# Reading a nanobody's interface with a cupin domain

The target is a cupin type-2 domain-containing protein from Flavihumibacter, and the binder is a nanobody (VHH), numbered sequentially along its chain.

Target sequence: MLHLNDIPAKEFLPGLFGKMLHGESSTLGVWEIRKGAVIPEHSHVNEQITYITEGELQMTIGGKTTVFGPGNVQVIPPNVPHSGLALTDCRVIDSWTPVREAYR

Starting nanobody: QVQLVETGGGLVQAGGSLRLSCATSGFIDGGYYGGWYRQAPGKERELVASIYDPSTIIYADSVKGRFTISRDNAKNTISLEMNSLKPDDTAVYYCNIARLGFRIENNWGQGTQVTVSS

The two are predicted to dock like this:
Amino acid sequence: MLHLNDIPAKEFLPGLFGKMLHGESSTLGVWEIRKGAVIPEHSHVNEQITYITEGELQMTIGGKTTVFGPGNVQVIPPNVPHSGLALTDCRVIDSWTPVREAYR
Amino acid sequence: QVQLVETGGGLVQAGGSLRLSCATSGFIDGGYYGGWYRQAPGKERELVASIYDPSTIIYADSVKGRFTISRDNAKNTISLEMNSLKPDDTAVYYCNIARLGFRIENNWGQGTQVTVSS
Repeated sequence: MLHLNDIPAKEFLPGLFGKMLHGESSTLGVWEIRKGAVIPEHSHVNEQITYITEGELQMTIGGKTTVFGPGNVQVIPPNVPHSGLALTDCRVIDSWTPVREAYR
Repeated sequence: QVQLVETGGGLVQAGGSLRLSCATSGFIDGGYYGGWYRQAPGKERELVASIYDPSTIIYADSVKGRFTISRDNAKNTISLEMNSLKPDDTAVYYCNIARLGFRIENNWGQGTQVTVSS
């Protein structure tokens, strides 16, 4: 059993601090995102599930822009372009299937 | 590996202007984006301005209307024009160049000191 406090955070992109847990077939990412940080538009073969636990994150998914707040969840299908902008400091949980190799 | 060299820092009186420049050591294509960040003593590094694509530029609220970020791909530079400087702008300013692609790149310069005297 691991505790999040025992997983070192890494700044993967400016203002995007992540803790990654990789299983055999999936990745769980726990993010702290600073206000004003942008996740540039990208896509990947992984199905992604995004869960906002704190703050307001503006997301564009497949061309549709929505502001996600605490409690909002979203499936992003494989290969769908998506981007984000943190309107406040945010805490976000992402899962990817298969394992998200770019974050290893 | 992208190398970054920041220039343009220094001491300036309040109300003055500075121009920071960040030269990069390699080709920057459309997959890279960049920005300027700053860190005052005892504080976390914070966004000042970032430029992602021609239509996406983000400024911190505290610098809007006073600072302008620009990117020159032909010269491989990212610049920050700083006008109407205030003592609260005193910090070490860092250039950042990043890419979210097949591999993640997150590159930081060494920092340049900006000191605004009252």

All structures and outcomes here are model-based predictions, and none has been tested experimentally.

The starting design meets the target with its CDR loops and its framework. CDR3 lies over the target's Glu11 to Pro14 and reaches Pro40, His42 and Tyr103. CDR1 touches the target's Pro14 and Pro40, and CDR2 its Val38, Pro40 and Leu85. Framework residues Glu44, Arg45 and Asp61 form salt bridges with the target's Arg34, Glu11 and Lys35, respectively.

Each candidate makes one substitution in the working design, the best nanobody so far, and is compared with it.

## 1. Tyrosine 33 to arginine

With tyrosine 33 changed to arginine, we'd expect much weaker binding. The CDR1 tyrosine rests against the target's Pro14 and Pro40, whereas the candidate has no reliable placement. A positive charge probably suits this nonpolar surface poorly.

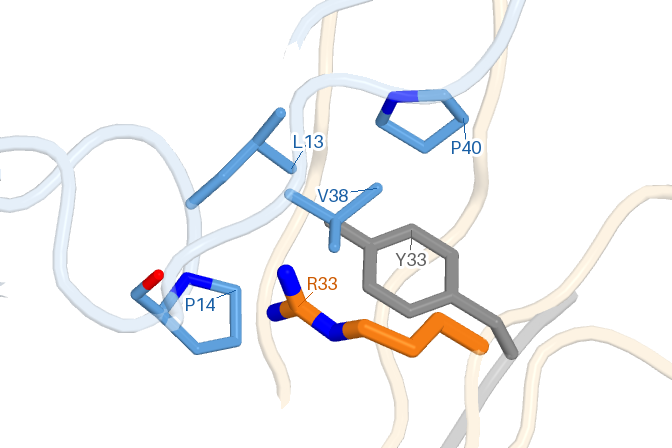
Tyrosine 33 (gray) to arginine (orange), overlaid on the earlier pose, with target residues Leu13, Pro14, Val38 and Pro40 in blue. Dashes in these pictures mark polar contacts in a single prediction; the discussion ignores those that don't recur across predictions.

## 2. Isoleucine 58 to proline

After isoleucine 58 becomes proline, predicted affinity is higher. This CDR2 position trades contact with the target's Leu85 for Gly36 and Val38. The compact ring may fit closely against that strand while stiffening the binder's backbone. Pro58 joins the working design.

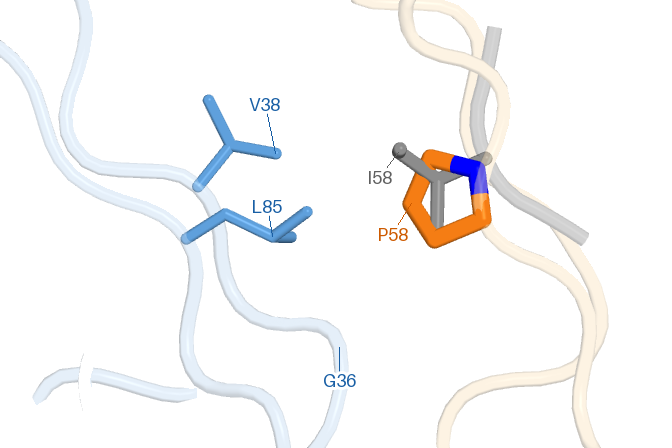
Isoleucine 58 to proline, with target Gly36, Val38 and Leu85.

## 3. Asparagine 106 to methionine

Set against the working design, the asparagine 106 to methionine candidate has far inferior predicted binding. In CDR3, Asn106 hydrogen-bonds to the backbone of the target's Glu11 and lies against Phe12, Leu13 and Pro14. Methionine only grazes them, and the nanobody shifts. Its Tyr33 and Tyr37 find new contacts, but the salt bridges from Glu44 and Arg45 break. The amide may hold the interface in register.

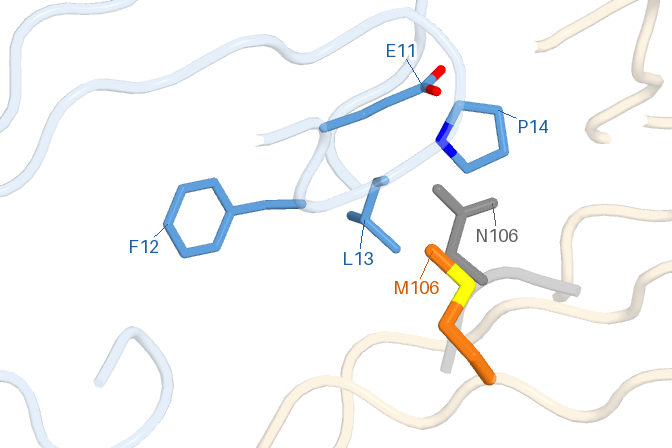
Asparagine 106 to methionine, with target Glu11, Phe12, Leu13 and Pro14.

## 4. Isoleucine 104 to methionine

Changing isoleucine 104 to methionine likely gives a much poorer binder. This CDR3 isoleucine nestles against the target's Phe12, Leu13 and Tyr103, and with methionine the modelled complex becomes uncertain. Both are hydrophobic, so isoleucine's branched shape may be what matters.

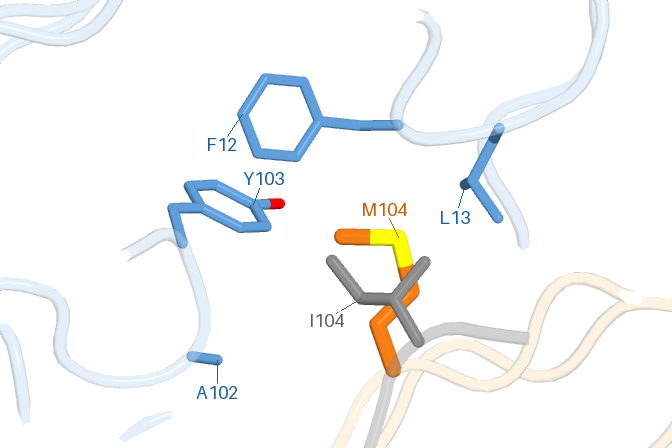
Isoleucine 104 to methionine, with target Phe12, Leu13, Ala102 and Tyr103.

## 5. Leucine 100 to alanine

The computed effect of leucine 100 to alanine is strongly detrimental. Leu100, in CDR3, spans the target's Leu13, Pro40 and His42. Alanine, presumably too short, keeps no lasting contact. The pose moves, and the binder's Ile104 loses the target's Phe12.

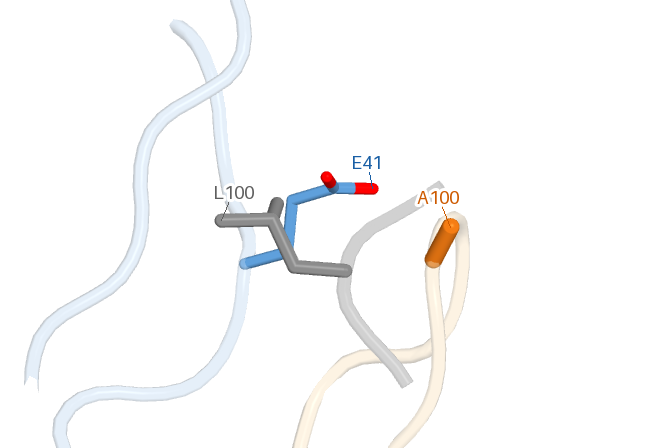
Leucine 100 to alanine, with the old binder overlaid on the new pose, near target Glu41.

## 6. Tyrosine 52 to methionine

For tyrosine 52 to methionine, we'd expect far weaker binding. The CDR2 tyrosine covers the target's Val38 and Pro40 and, in the working design, hydrogen-bonds to the Glu41 backbone. Methionine keeps Val38 and bonds to Glu41 through its own backbone, but leaves Pro40 for Ser83, Gly84 and Leu85. The binder's Asn106 gains a hydrogen bond, while Leu47, Pro58 and Ala98 lose contacts. The new interactions apparently cannot replace the ring's fit.

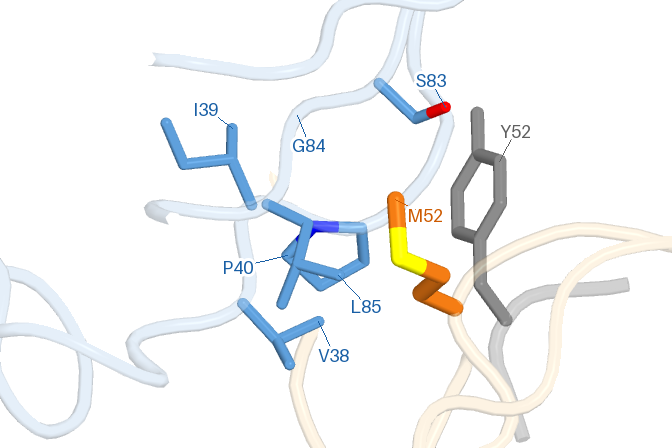
Tyrosine 52 to methionine, with the old binder overlaid on the new pose, near target Val38, Pro40, Ser83, Gly84 and Leu85.

## 7. Tyrosine 33 to methionine

After tyrosine 33 becomes methionine, modelled affinity rises. In the working design, the tyrosine touches only the target's Pro40, whereas methionine also reaches Leu13 and Val38. A flexible, uncharged chain seems to settle into this hydrophobic patch better than the ring or arginine does. Met33 is carried forward alongside Pro58.

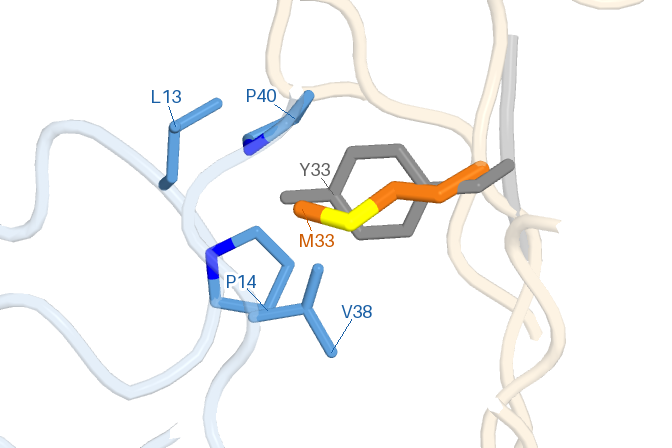
Tyrosine 33 to methionine, with target Leu13, Pro14, Val38 and Pro40.

## 8. Asparagine 106 to phenylalanine

Compared with the working design, asparagine 106 to phenylalanine is predicted to be greatly inferior. Asparagine's fit against the target's Glu11, Phe12 and Leu13 gives way to an uncertain placement. Like methionine, phenylalanine is larger and cannot supply the amide's hydrogen bond, and either difference could be responsible.

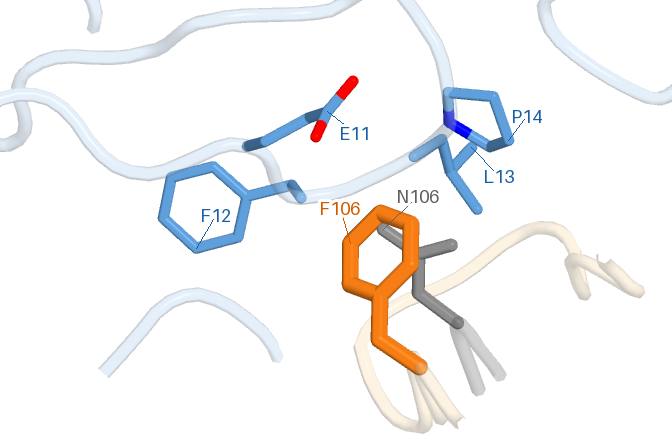
Asparagine 106 to phenylalanine, overlaid on the earlier pose, with target Glu11 to Pro14.

## 9. Tyrosine 52 to arginine

Tyrosine 52 to arginine likely makes a far poorer binder. Arginine retains the target's Pro40 and a hydrogen bond to the Glu41 backbone, but loses Val38. The binder's Asn106 also leaves the target's Phe12. Hydrogen bonding here seems insufficient without a ring covering both Val38 and Pro40.

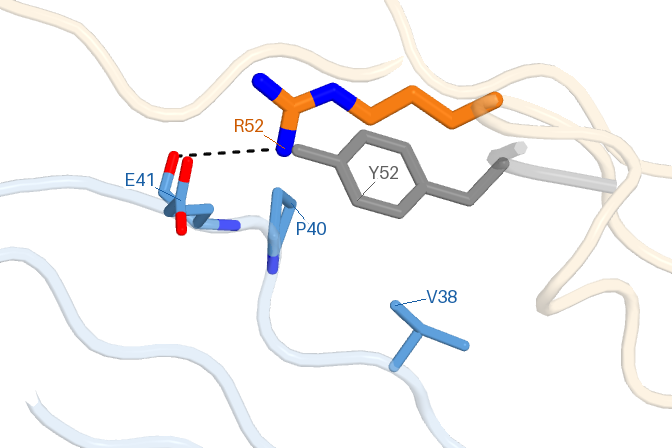
Tyrosine 52 to arginine, with target Val38, Pro40 and Glu41.

## 10. Proline 58 to tyrosine

The predicted effect of proline 58 to tyrosine is very unfavorable. Proline now touches the target's Gly36, Val38 and Leu85, while tyrosine meets only Lys35 and Gly36. The binder's Tyr52 gains packing with the target's Glu41, but Ala98 loses Pro14 and Asn106 loses its hydrogen bond and Phe12. The larger ring may disturb how the whole nanobody sits.

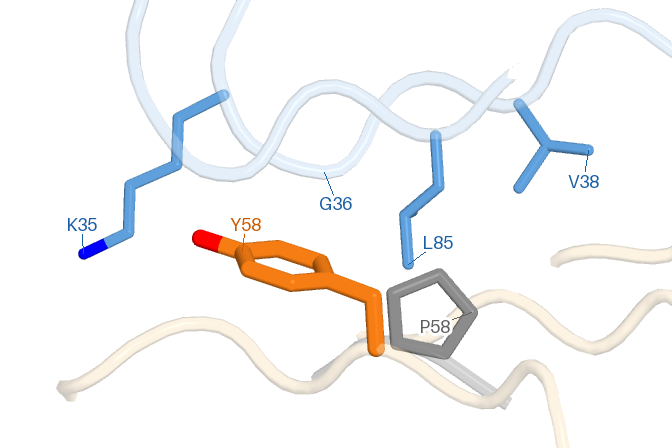
Proline 58 to tyrosine, with target Lys35, Gly36, Val38 and Leu85.

## 11. Asparagine 96 to valine

With asparagine 96 changed to valine, we'd expect binding to weaken sharply. Asn96, at the base of CDR3, touches the target's Pro14, and the candidate finds no dependable pose. The contacts do not explain this, since valine should be chemically comfortable beside proline.

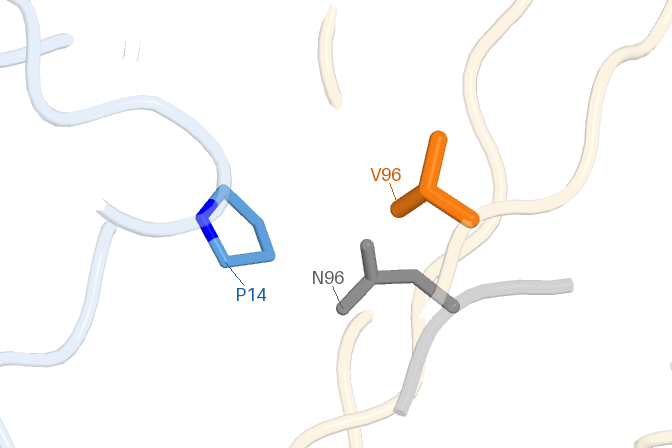
Asparagine 96 to valine, with target Pro14.

## 12. Alanine 98 to proline

After alanine 98 becomes proline, predicted affinity is much lower. Ala98 also lies against the target's Pro14, and the candidate cannot be placed with confidence. Proline removes a backbone NH and restricts the chain, which may distort CDR3.

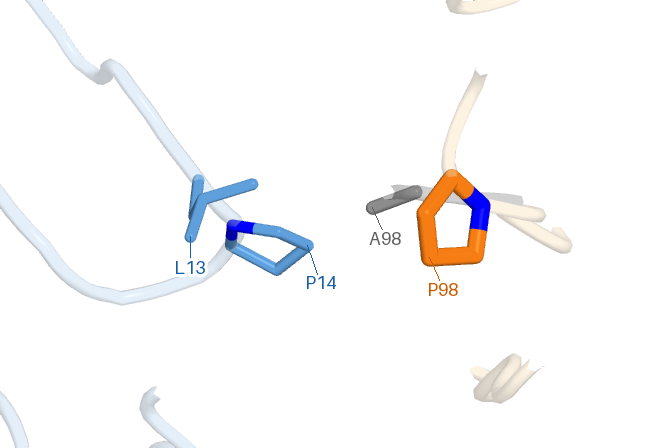
Alanine 98 to proline, overlaid on the earlier pose, with target Leu13 and Pro14.

## 13. Isoleucine 104 to arginine

Beside the working design, isoleucine 104 to arginine shows far inferior computed binding. No trustworthy arrangement replaces isoleucine's contacts with the target's Phe12, Leu13 and Tyr103. Burying charge is costly, but methionine also fares badly, suggesting that long, flexible chains fit poorly here.

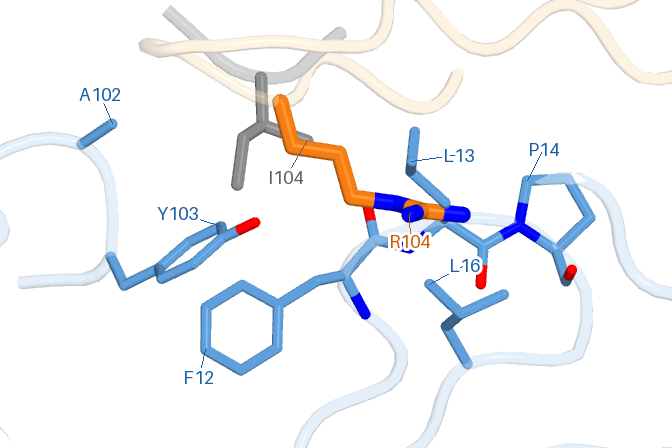
Isoleucine 104 to arginine, overlaid on the earlier pose, with target Phe12, Leu13 and Tyr103.

## 14. Leucine 100 to glutamine

Leucine 100 to glutamine likely yields a much poorer binder. Leucine's seat among the target's Leu13, Pro40 and His42 gives way to an unresolved pose. Glutamine is roughly as large, so its polarity is the probable cause.

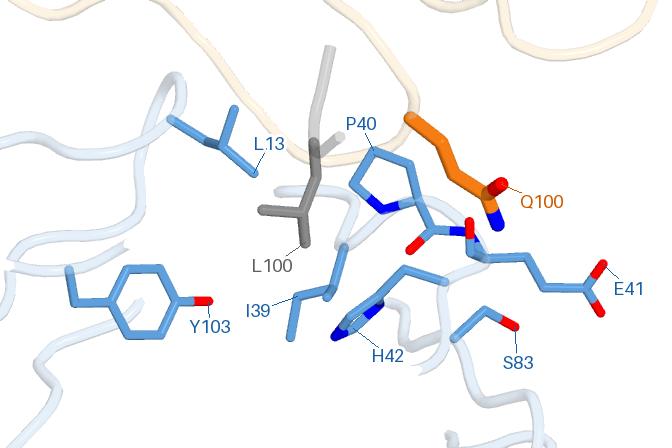
Leucine 100 to glutamine, overlaid on the earlier pose, with target Leu13, Pro40 and His42.

## 15. Leucine 100 to lysine

The modelled effect of leucine 100 to lysine is severely detrimental. Again the complex is poorly defined. Lysine could reach the target's Leu13, Pro40 and His42, but its charged tip would probably be costly to bury there.

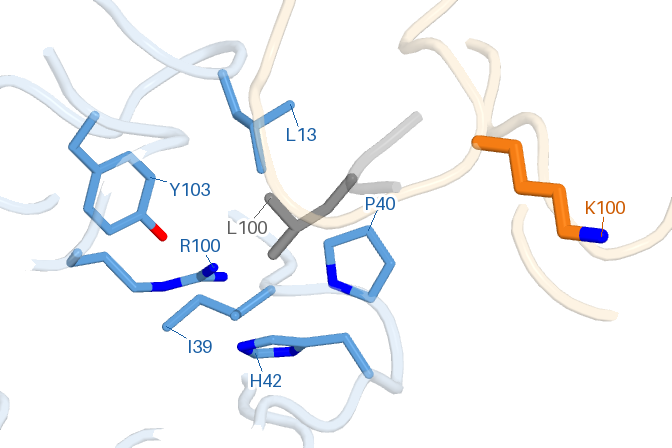
Leucine 100 to lysine, overlaid on the earlier pose, with target Leu13, Pro40, His42 and Arg100.

## 16. Leucine 100 to methionine

For leucine 100 to methionine, we'd expect binding about on par with the working design's. Methionine preserves the contacts with the target's Leu13, Pro40 and His42. Together, the substitutions here suggest that nonpolar bulk matters more than exact shape. With no clear gain, leucine stays.

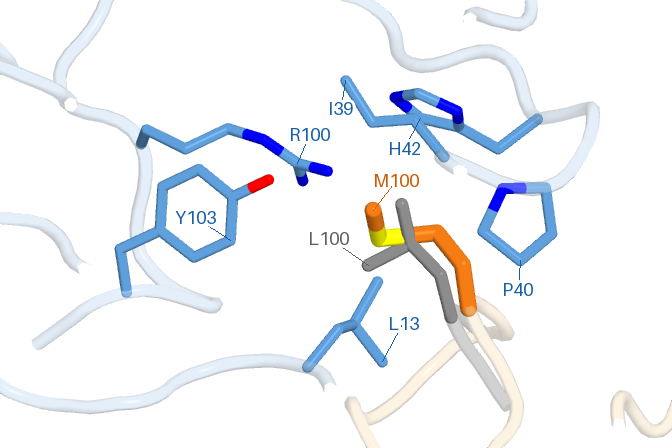
Leucine 100 to methionine, with target Leu13, Pro40 and His42.

## 17. Proline 58 to alanine

After proline 58 becomes alanine, computed affinity falls steeply. Proline's fit against the target's Gly36, Val38 and Leu85 is replaced by no convincing pose. Alanine may offer too little surface and rigidity. Since isoleucine and tyrosine also trail proline, extra size alone does not appear to help.

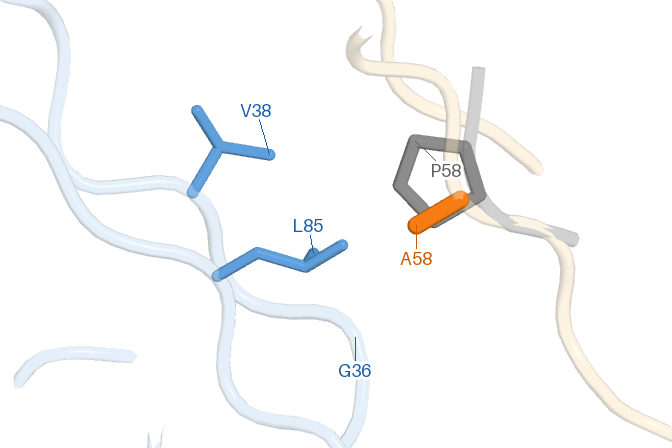
Proline 58 to alanine, with target Gly36, Val38 and Leu85.

## 18. Tyrosine 52 to aspartate

Against the working design, tyrosine 52 to aspartate has markedly inferior predicted binding. The candidate's position on the target is uncertain. Aspartate is probably too short and polar to cover the target's Val38 and Pro40, and it brings negative charge toward Glu41.

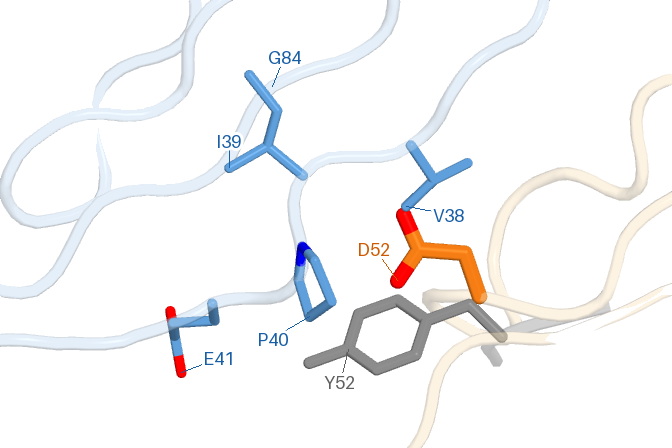
Tyrosine 52 to aspartate, overlaid on the earlier pose, with target Val38, Pro40 and Glu41.

## What this target wants from a binder

The best design combines isoleucine 58 to proline with tyrosine 33 to methionine. It has a confidently modelled interface and is predicted to bind far better than the starting nanobody.

Final nanobody: QVQLVETGGGLVQAGGSLRLSCATSGFIDGGYMGGWYRQAPGKERELVASIYDPSTIPYADSVKGRFTISRDNAKNTISLEMNSLKPDDTAVYYCNIARLGFRIENNWGQGTQVTVSS

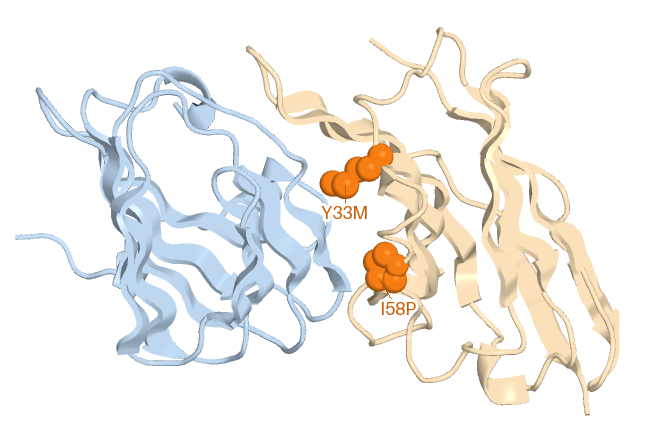
The final complex, with the target pale blue, the binder pale orange and the substituted side chains as orange spheres.

The predictions favor closely fitted nonpolar side chains over the target's Leu13, Val38 and Pro40 and their neighbors. On the binder, that means flexible methionine at 33, compact proline at 58, leucine or methionine at 100, and branched isoleucine at 104.

They also favor Tyr52 and Asn106, which combine packing with hydrogen bonds to the target's backbone at Glu41 and Glu11, respectively. Asn96 and Ala98 are best kept beside the target's Pro14, though each is compared with only one alternative. The framework salt bridges persist in the final design, but no substitution probes them directly.

The changes to avoid, according to the predictions, are charge at binder positions 33, 52, 100 and 104, a polar side chain at 100, alanine at 58 or 100, and tyrosine at 58. Hydrophobicity alone is a poor guide, because methionine is favored at 33, tolerated at 100 and strongly disfavored at 52, 104 and 106.